Side-chain swaps in a nanobody against a bacterial metal-sulfur cluster assembly factor

Target, the assembly factor: MTKEKILQSLKKIVDPELGINIVDLGLIYKIDIDQKKKTVKVVMTLTTPFCPFNNYLIEQVKDTLNNFKFGKVNLQLTFDPPWDPEMMNSELKKKIKVNQSKIHESFKKPKRKKR

Starting nanobody (VHH): DVQLVESGGGVVQPGGSLRLSCVASGYTVSRYILGWYRQAPGKEREKVAHINIAGLTGYADSAKGRFTISRDESKNTVYLQMNSLRPEDTAAYYCRAFSLRRLLDYWGQGTLVTVSS

Backbone model:
């Protein structure tokens, strides 16, 4: 069982408000596997402590980890540090920058009316 | 449009203090994730501190215990209090505002901090 396989499974979990998977958002802070004890510890965060979908996301992570054959699963939620947008993966950050540039360009385009 | 204007940079001796300010227009500071970033000559830009919409704060290891981020909604301003300054804190400091809901990212033009004798 590898960290990469766990991450690929966690990518299937999508934040319902943002429509972005929790791995690309950078919500997974740490994955520690002890092969001898067959244990896994995952440290995660959420984009805000106030989101009504927080319990859903936590339960989806637990369910995903329980599908692996670990003897013990430890899931830790933390807001230290709190999530920040630099934690998003580089491809997602690039998409945000490109989309914002397209919005900015549309505001600069002159509105010519022929009526 | 959102605009961010930093101020409060300058030249200070090692061990000194500065307070950076970032005044925002076009939005309310409490609706954004706000941050301070810095870039020293020849280095990549790095996070110094951020504050989320709930008021929770995070710091880079290099800033912990010396720097404090805060915000004042009445003045629509975010601050970085920098104490016990060191020569390695010399950089251009940038204010950032990020809208999680809209996925929009705004940066100020920066303010220069120089720590030397």

At the starting site, the binder's CDR1, CDR2 and framework met the target's Phe79 to Asp84 loop and the helical Pro85 and Glu86. CDR2 also touched target Pro49 and Phe50, while CDR3 reached across target Leu18, Trp83, Met88, Ile96 and Gln100.

All structures and outcomes here were computed, and none was measured in an experiment. Numbering is sequential along each chain and follows no antibody scheme. Residues are the binder's unless marked as the target's. Each mutant was made from the baseline, meaning the best design so far, and compared with it.

Mutant 1. The p.Arg96Pro/p.Leu104Met variant was predicted to bind far more weakly than the baseline. Arg96 had formed a salt bridge with target Glu86, and Leu104 had rested against target Gln100. The mutant could not be placed reliably. Proline removed the charge and may have distorted the strand entering CDR3, though its effect was not isolated.

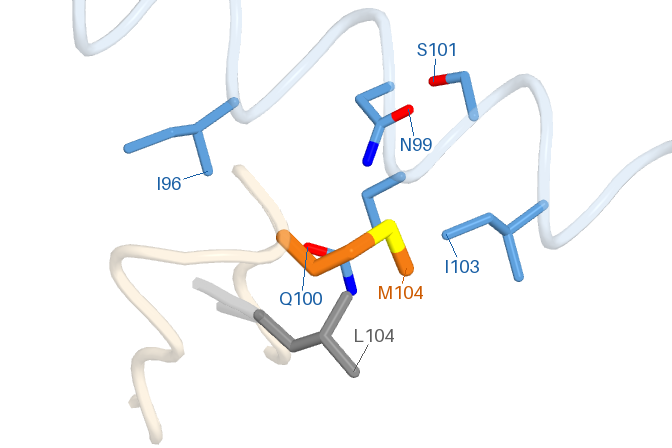
The p.Leu104Met swap laid onto the earlier pose, with the old side chain gray, the new one orange, and target Ile96, Asn99, Gln100 and Ser101 blue. These views use one predicted model apiece and draw its polar contacts as dashes; the text goes by what most predictions agree on, which may be fewer bonds.

Mutant 2. For p.Leu103Met/p.Asp105Ile, predicted affinity improved on the baseline. The pose shifted. Leu103 had touched target Ile96, whereas Met103 reached target Met88 and Leu92 and made a main-chain hydrogen bond with target Lys97. Asp105 had bonded through its backbone to target Gln100, whereas Ile105 covered target Ile96 and paired with the backbone of target Lys97 and Asn99. Arg96 moved its salt bridge from target Glu86 to Asp84. A nonpolar, strand-favoring isoleucine plausibly suited this pairing better than aspartate. Both swaps were carried forward.

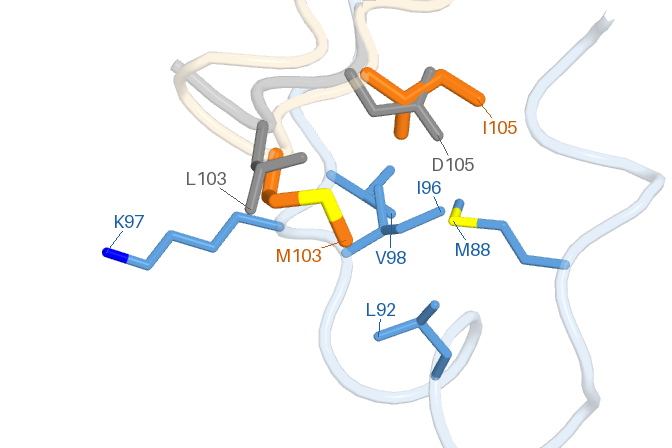
The p.Leu103Met/p.Asp105Ile swaps near target Met88, Leu92, Ile96 and Lys97, with the old binder laid onto the new pose.

Mutant 3. After p.Leu56Pro/p.Phe98Leu/p.Ile105Gly, computed affinity was greatly reduced, and no dependable complex emerged. Leu56 in CDR2 had lain against target Phe79 and Pro82, and Phe98 in CDR3 against target Trp83, Pro85 and Ile96. The swaps trimmed nonpolar surface, and glycine may also have loosened the strand pairing at 105.

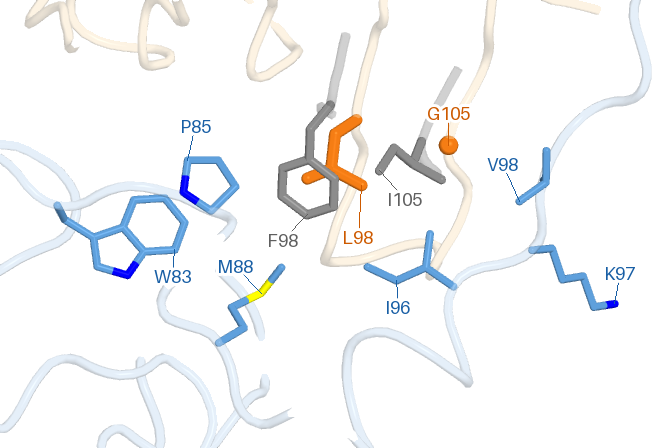
The p.Phe98Leu/p.Ile105Gly swaps with target Trp83, Pro85, Ile96 and Lys97.

Mutant 4. Following p.Ile33Tyr/p.Leu104Tyr, modelled binding was much weaker. Tyr33 in CDR1 kept isoleucine's contacts with target Trp83 and Pro85 and added a hydrogen bond to the target Thr47 backbone. Tyr104 extended beyond target Lys97 to Val98 and Asn99. However, the hydrogen bonds from Tyr37 to target Glu86 and from His50 to target Pro82 disappeared, suggesting that the added bulk disturbed the surrounding fit.

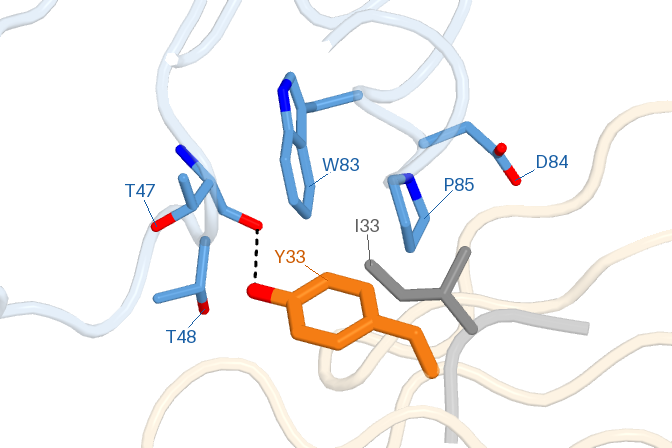
The p.Ile33Tyr swap with target Thr47, Trp83 and Pro85.

Mutant 5. Against the baseline, p.Ile33Ser/p.Asn52Trp/p.Gly58Phe was expected to bind far less tightly. Ser33 gave up the packing against target Trp83 and Pro85. In CDR2, Trp52 reached past target Pro82 to Pro49 and Phe50, and Phe58 leaned on target Pro82, but His50 lost its hold on that proline. The new aromatic contacts apparently could not offset these losses.

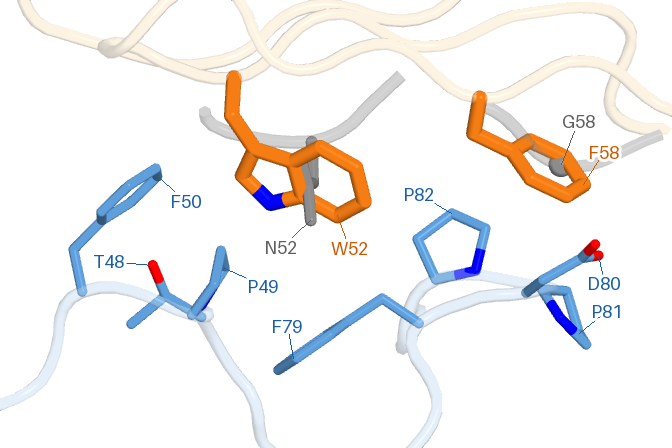
The p.Asn52Trp/p.Gly58Phe swaps with target Pro49, Phe50 and Pro82.

Mutant 6. For p.Leu56Phe/p.Thr57Lys/p.Gly58Leu, the prediction was a steep decline in affinity. Leu56 had covered target Phe79 and Pro82, while Thr57 and Gly58 had only grazed that loop. Enlarging all three may have crowded CDR2, but there was no reliable pose in which to check this.

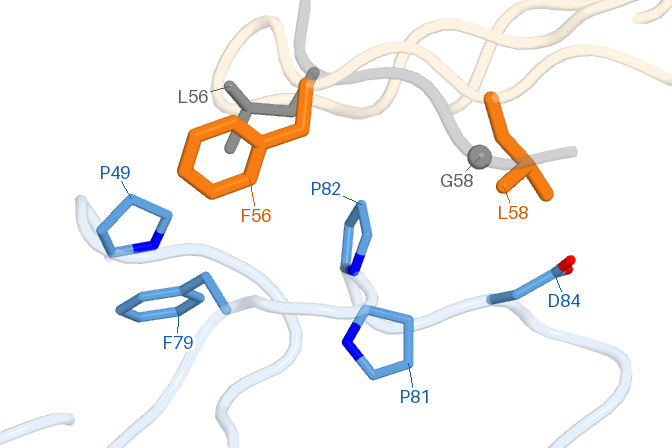
The p.Leu56Phe/p.Gly58Leu swaps with target Phe79, Pro81 and Pro82.

Mutant 7. Predicted affinity after p.Met103Glu/p.Ile105Val fell sharply, and the binding mode became uncertain. Glutamate introduced a charge where methionine had met the nonpolar target Met88 and Leu92, which was probably costly. Valine also offered less surface to target Ile96.

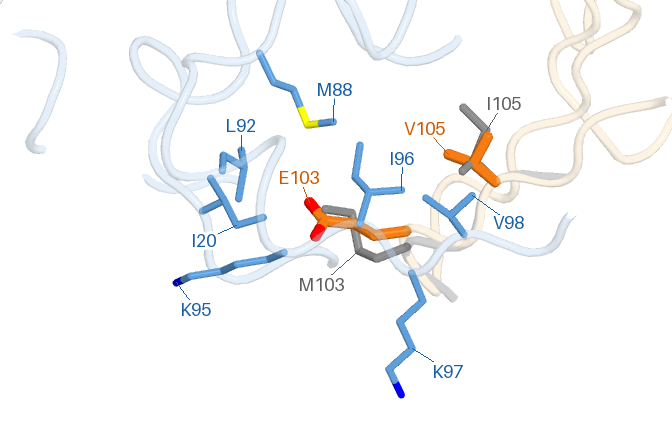
The p.Met103Glu/p.Ile105Val swaps laid onto the earlier pose, near target Met88, Leu92 and Ile96.

Mutant 8. Following p.Leu56Asn/p.Leu104Val, computed binding was about the same. Asn56 still lay against target Phe79 and Pro82, and Val104 against target Lys97, so neither contact seemed to require leucine. Neither swap was adopted from this mutant.

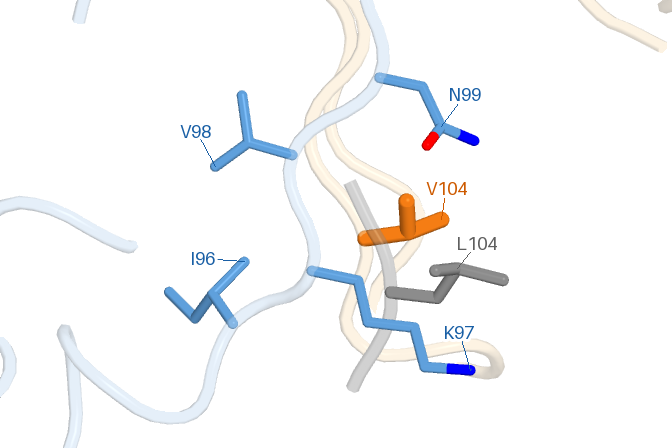
The p.Leu104Val swap beside target Ile96 to Asn99.

Mutant 9. The p.Ile33Phe/p.Leu104Tyr/p.Ile105Thr variant was predicted to bind more weakly than the baseline. Phe33 stayed on target Trp83 and Pro85, and Tyr104 added hydrogen bonds to the backbone of target Val98 and Asn99. Thr105 preserved the strand pairing but left target Ile96. As in mutant 4, which also had rings at 33 and 104, His50 lost its bond to target Pro82. Either loss could have contributed.

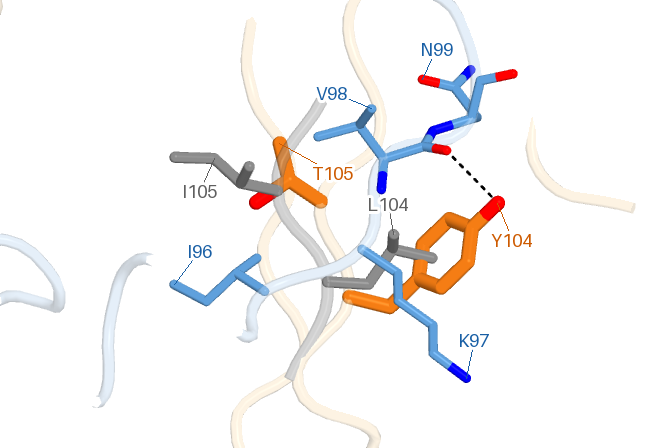
The p.Leu104Tyr/p.Ile105Thr swaps beside target Ile96 to Asn99.

Mutant 10. For p.Thr28Ala/p.Leu104Val, modelled affinity rose above the baseline. Position 28 in CDR1 had no lasting contact before or after, and Val104 touched target Lys97 as leucine had. Framework Gln109 lost contacts with target Ser101 and Lys102. The contacts did not explain the gain, and the same valine had brought none alongside Asn56. Both swaps were carried forward.

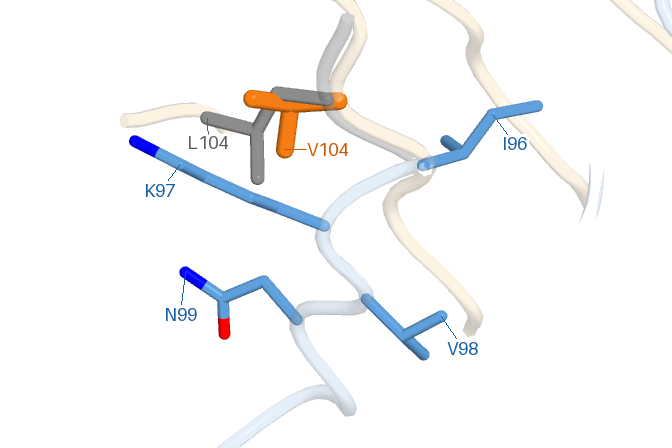
The p.Leu104Val swap with target Ile96, Lys97, Val98 and Asn99.

Mutant 11. After p.Asn52Thr/p.Met103Leu, expected affinity was greatly reduced. Thr52 remained against target Pro82, while Leu103 kept the backbone bond with target Lys97 but no longer reached target Met88. Ile53 also came off target Phe50. Branched leucine may have fitted this pose less well than flexible methionine, though the CDR2 swap could equally have been responsible.

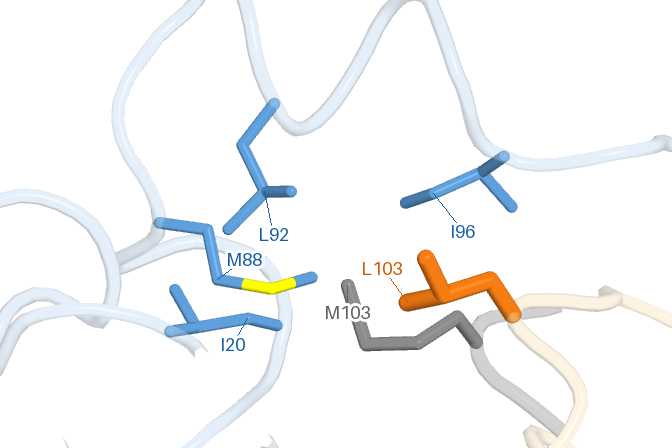
The p.Met103Leu swap with target Ile20, Met88, Leu92 and Ile96.

Mutant 12. Following p.Tyr32Leu/p.Ile53Gln/p.Gly58Ala, predicted binding was enhanced. Position 32 in CDR1 had no stable contact either way, and Gln53 retained isoleucine's packing against target Thr48 and Phe50. Ala58 settled onto target Pro82, which glycine had only brushed, so its methyl may have filled a small gap. Met103 gained target Leu18 but lost its bond with target Lys97, and Phe98 left target Ile96. No swap could be credited alone, and all three were carried forward.

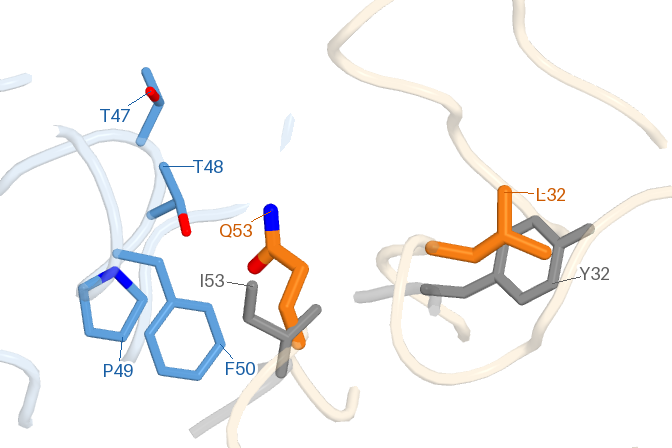
The p.Tyr32Leu/p.Ile53Gln swaps with target Thr47 to Phe50.

Mutant 13. Relative to the baseline, p.Asn52Val/p.Leu56Trp was computed to bind far more weakly. Val52 left target Pro82 and only skimmed target Trp83. Trp56 kept target Pro82 but exchanged target Phe79 for Pro49. Tyr37 and His50 lost their hydrogen bonds, suggesting that the reshaped CDR2 sat poorly on the target loop.

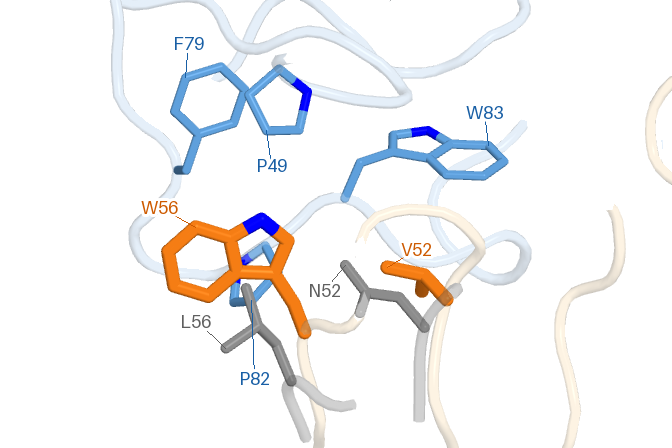
The p.Asn52Val/p.Leu56Trp swaps with target Pro49, Phe79, Pro82 and Trp83.

Mutant 14. For p.Ile33Leu/p.Ala58Arg, predicted affinity showed a large decline. Arg58 gained a salt bridge with target Asp80 and packing against target Pro81, but Leu33 lost target Pro85, keeping only target Trp83. The Tyr37 and His50 hydrogen bonds vanished again. Close shape matching seemed to matter more here than an added charge pair.

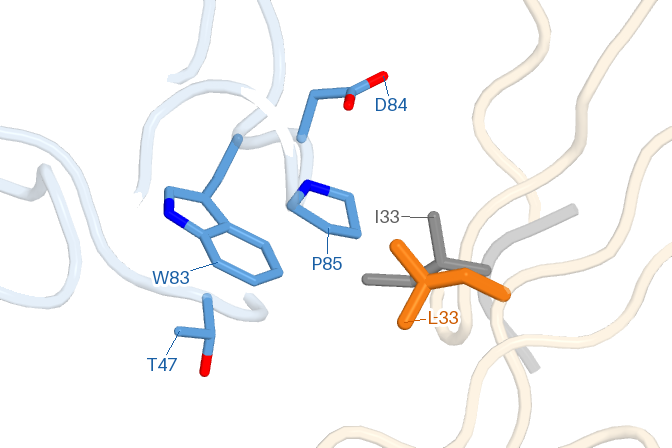
The p.Ile33Leu swap with target Thr47, Trp83, Asp84 and Pro85.

Mutant 15. Modelled affinity after p.Phe98Asn/p.Tyr106His was much lower. Asn98 still touched target Pro85 but lost target Trp83, while His106 in CDR3 kept tyrosine's contact with target Asn99. Nearby, Leu100 and Met103 came off target Thr47 and Leu18, respectively. Lost aromatic packing at 98 was a plausible cause, although it was not tested alone.

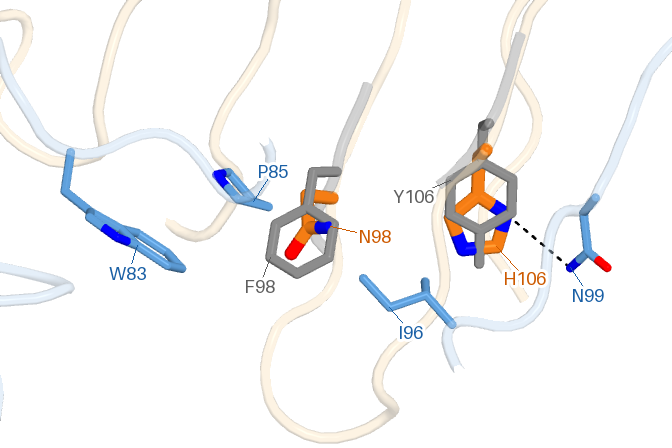
The p.Phe98Asn/p.Tyr106His swaps with target Trp83, Pro85 and Asn99.

Mutant 16. Following p.His50Leu/p.Arg96Leu, computed binding dropped steeply. Leu50 in CDR2 stayed beside target Asp84 but could not reproduce histidine's hydrogen bond to the target Pro82 backbone. Leu96 lost both the salt bridge with target Asp84 and the contact with target Pro85. This acidic patch probably needed polar partners.

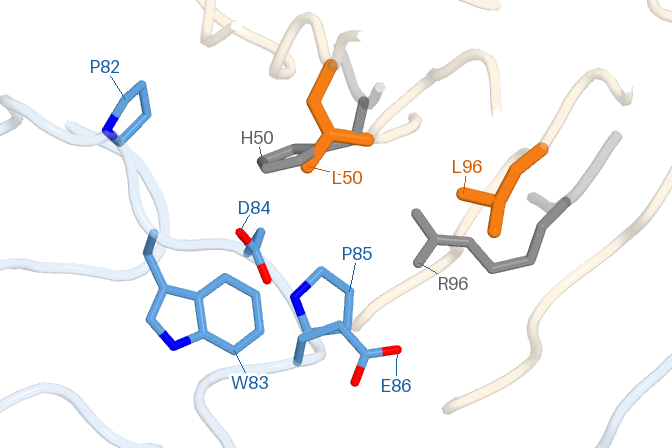
The p.His50Leu/p.Arg96Leu swaps with target Pro82 to Glu86.

Mutant 17. The p.Leu56Val/p.Phe98Arg/p.Leu100Trp variant was predicted to bind far more weakly than the baseline, and no trustworthy pose was found. Arginine brought charge to a position facing target Trp83 and Pro85. Tryptophan may have overfilled the space Leu100 had occupied among target Leu18, Thr47, Thr48 and Trp83, while valine shortened the side chain facing target Phe79.

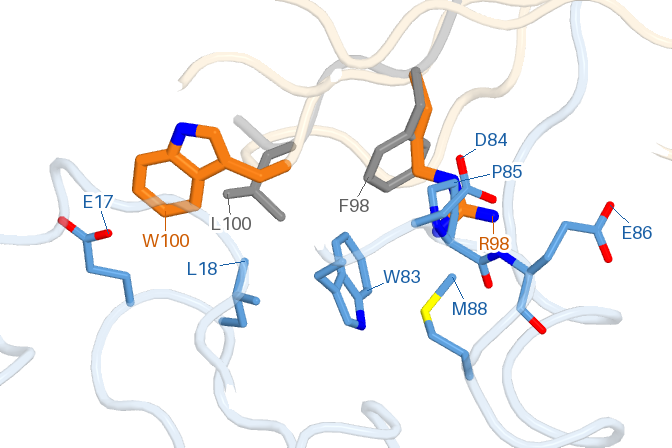
The p.Phe98Arg/p.Leu100Trp swaps laid onto the earlier pose, near target Leu18, Trp83 and Pro85.

Mutant 18. For p.Leu100Tyr/p.Tyr106Leu, expected affinity declined from the baseline. Tyr100 formed hydrogen bonds with target Asp15, Glu17 and Thr47 but lost leucine's contact with target Trp83. Leu106 spread from target Asn99 to Gln100 and Ser101. The new bonds may not have repaid the lost packing and the cost of stripping water from polar groups.

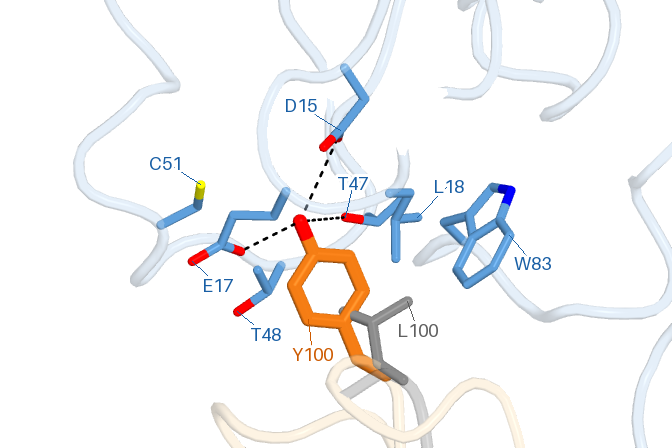
The p.Leu100Tyr swap with target Asp15, Glu17, Leu18, Thr47 and Trp83.

The best design was mutant 12, which carried p.Thr28Ala/p.Tyr32Leu/p.Ile53Gln/p.Gly58Ala/p.Leu103Met/p.Leu104Val/p.Asp105Ile. It was predicted to bind far better than the start, with a confidently modelled interface.

Final sequence: DVQLVESGGGVVQPGGSLRLSCVASGYAVSRLILGWYRQAPGKEREKVAHINQAGLTAYADSAKGRFTISRDESKNTVYLQMNSLRPEDTAAYYCRAFSLRRMVIYWGQGTLVTVSS

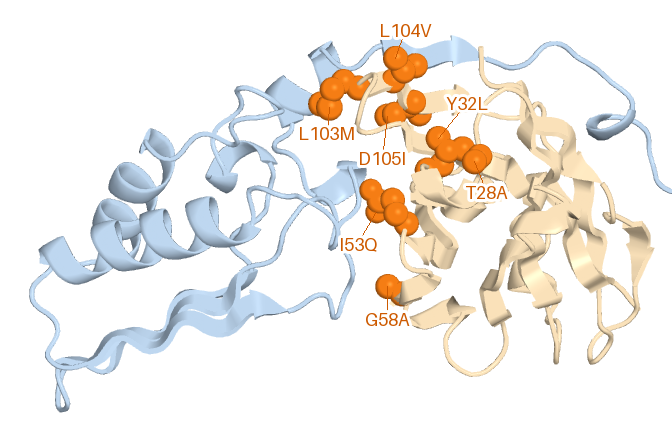
The whole final complex, with the target pale blue, the binder pale orange and side chains that differ from the start as orange spheres.

For this target, the predictions favored close nonpolar packing around target Trp83 and Pro85, supplied by branched Ile33, aromatic Phe98 and aliphatic Leu100. Beside it they favored polar partners: Lys47 and Arg96 for target Asp84, Tyr37 for target Glu86, and His50 for the target Pro82 backbone. Modest side chains suited the rest of CDR2, with Asn52, Ala58 and leucine or asparagine at 56 around target Pro82, and Gln53 against target Phe50.

Along the target segment from Ile96 to Ser101, the predictions favored backbone pairing through Ile105 and Trp107, with the isoleucine also covering target Ile96, compact Val104 beside it and flexible, nonpolar Met103 just before.

Because swaps always came in groups, the cautions about single positions remain inferences. The predictions went against designs with rings at 33 and 104, bulky residues at 52, 56, 58 or 100, polar residues at 98, an acid at 103, smaller side chains at 105, or no arginine at 96. Added contacts did not rescue designs that gave up the His50 hydrogen bond to target Pro82 or packing against target Trp83.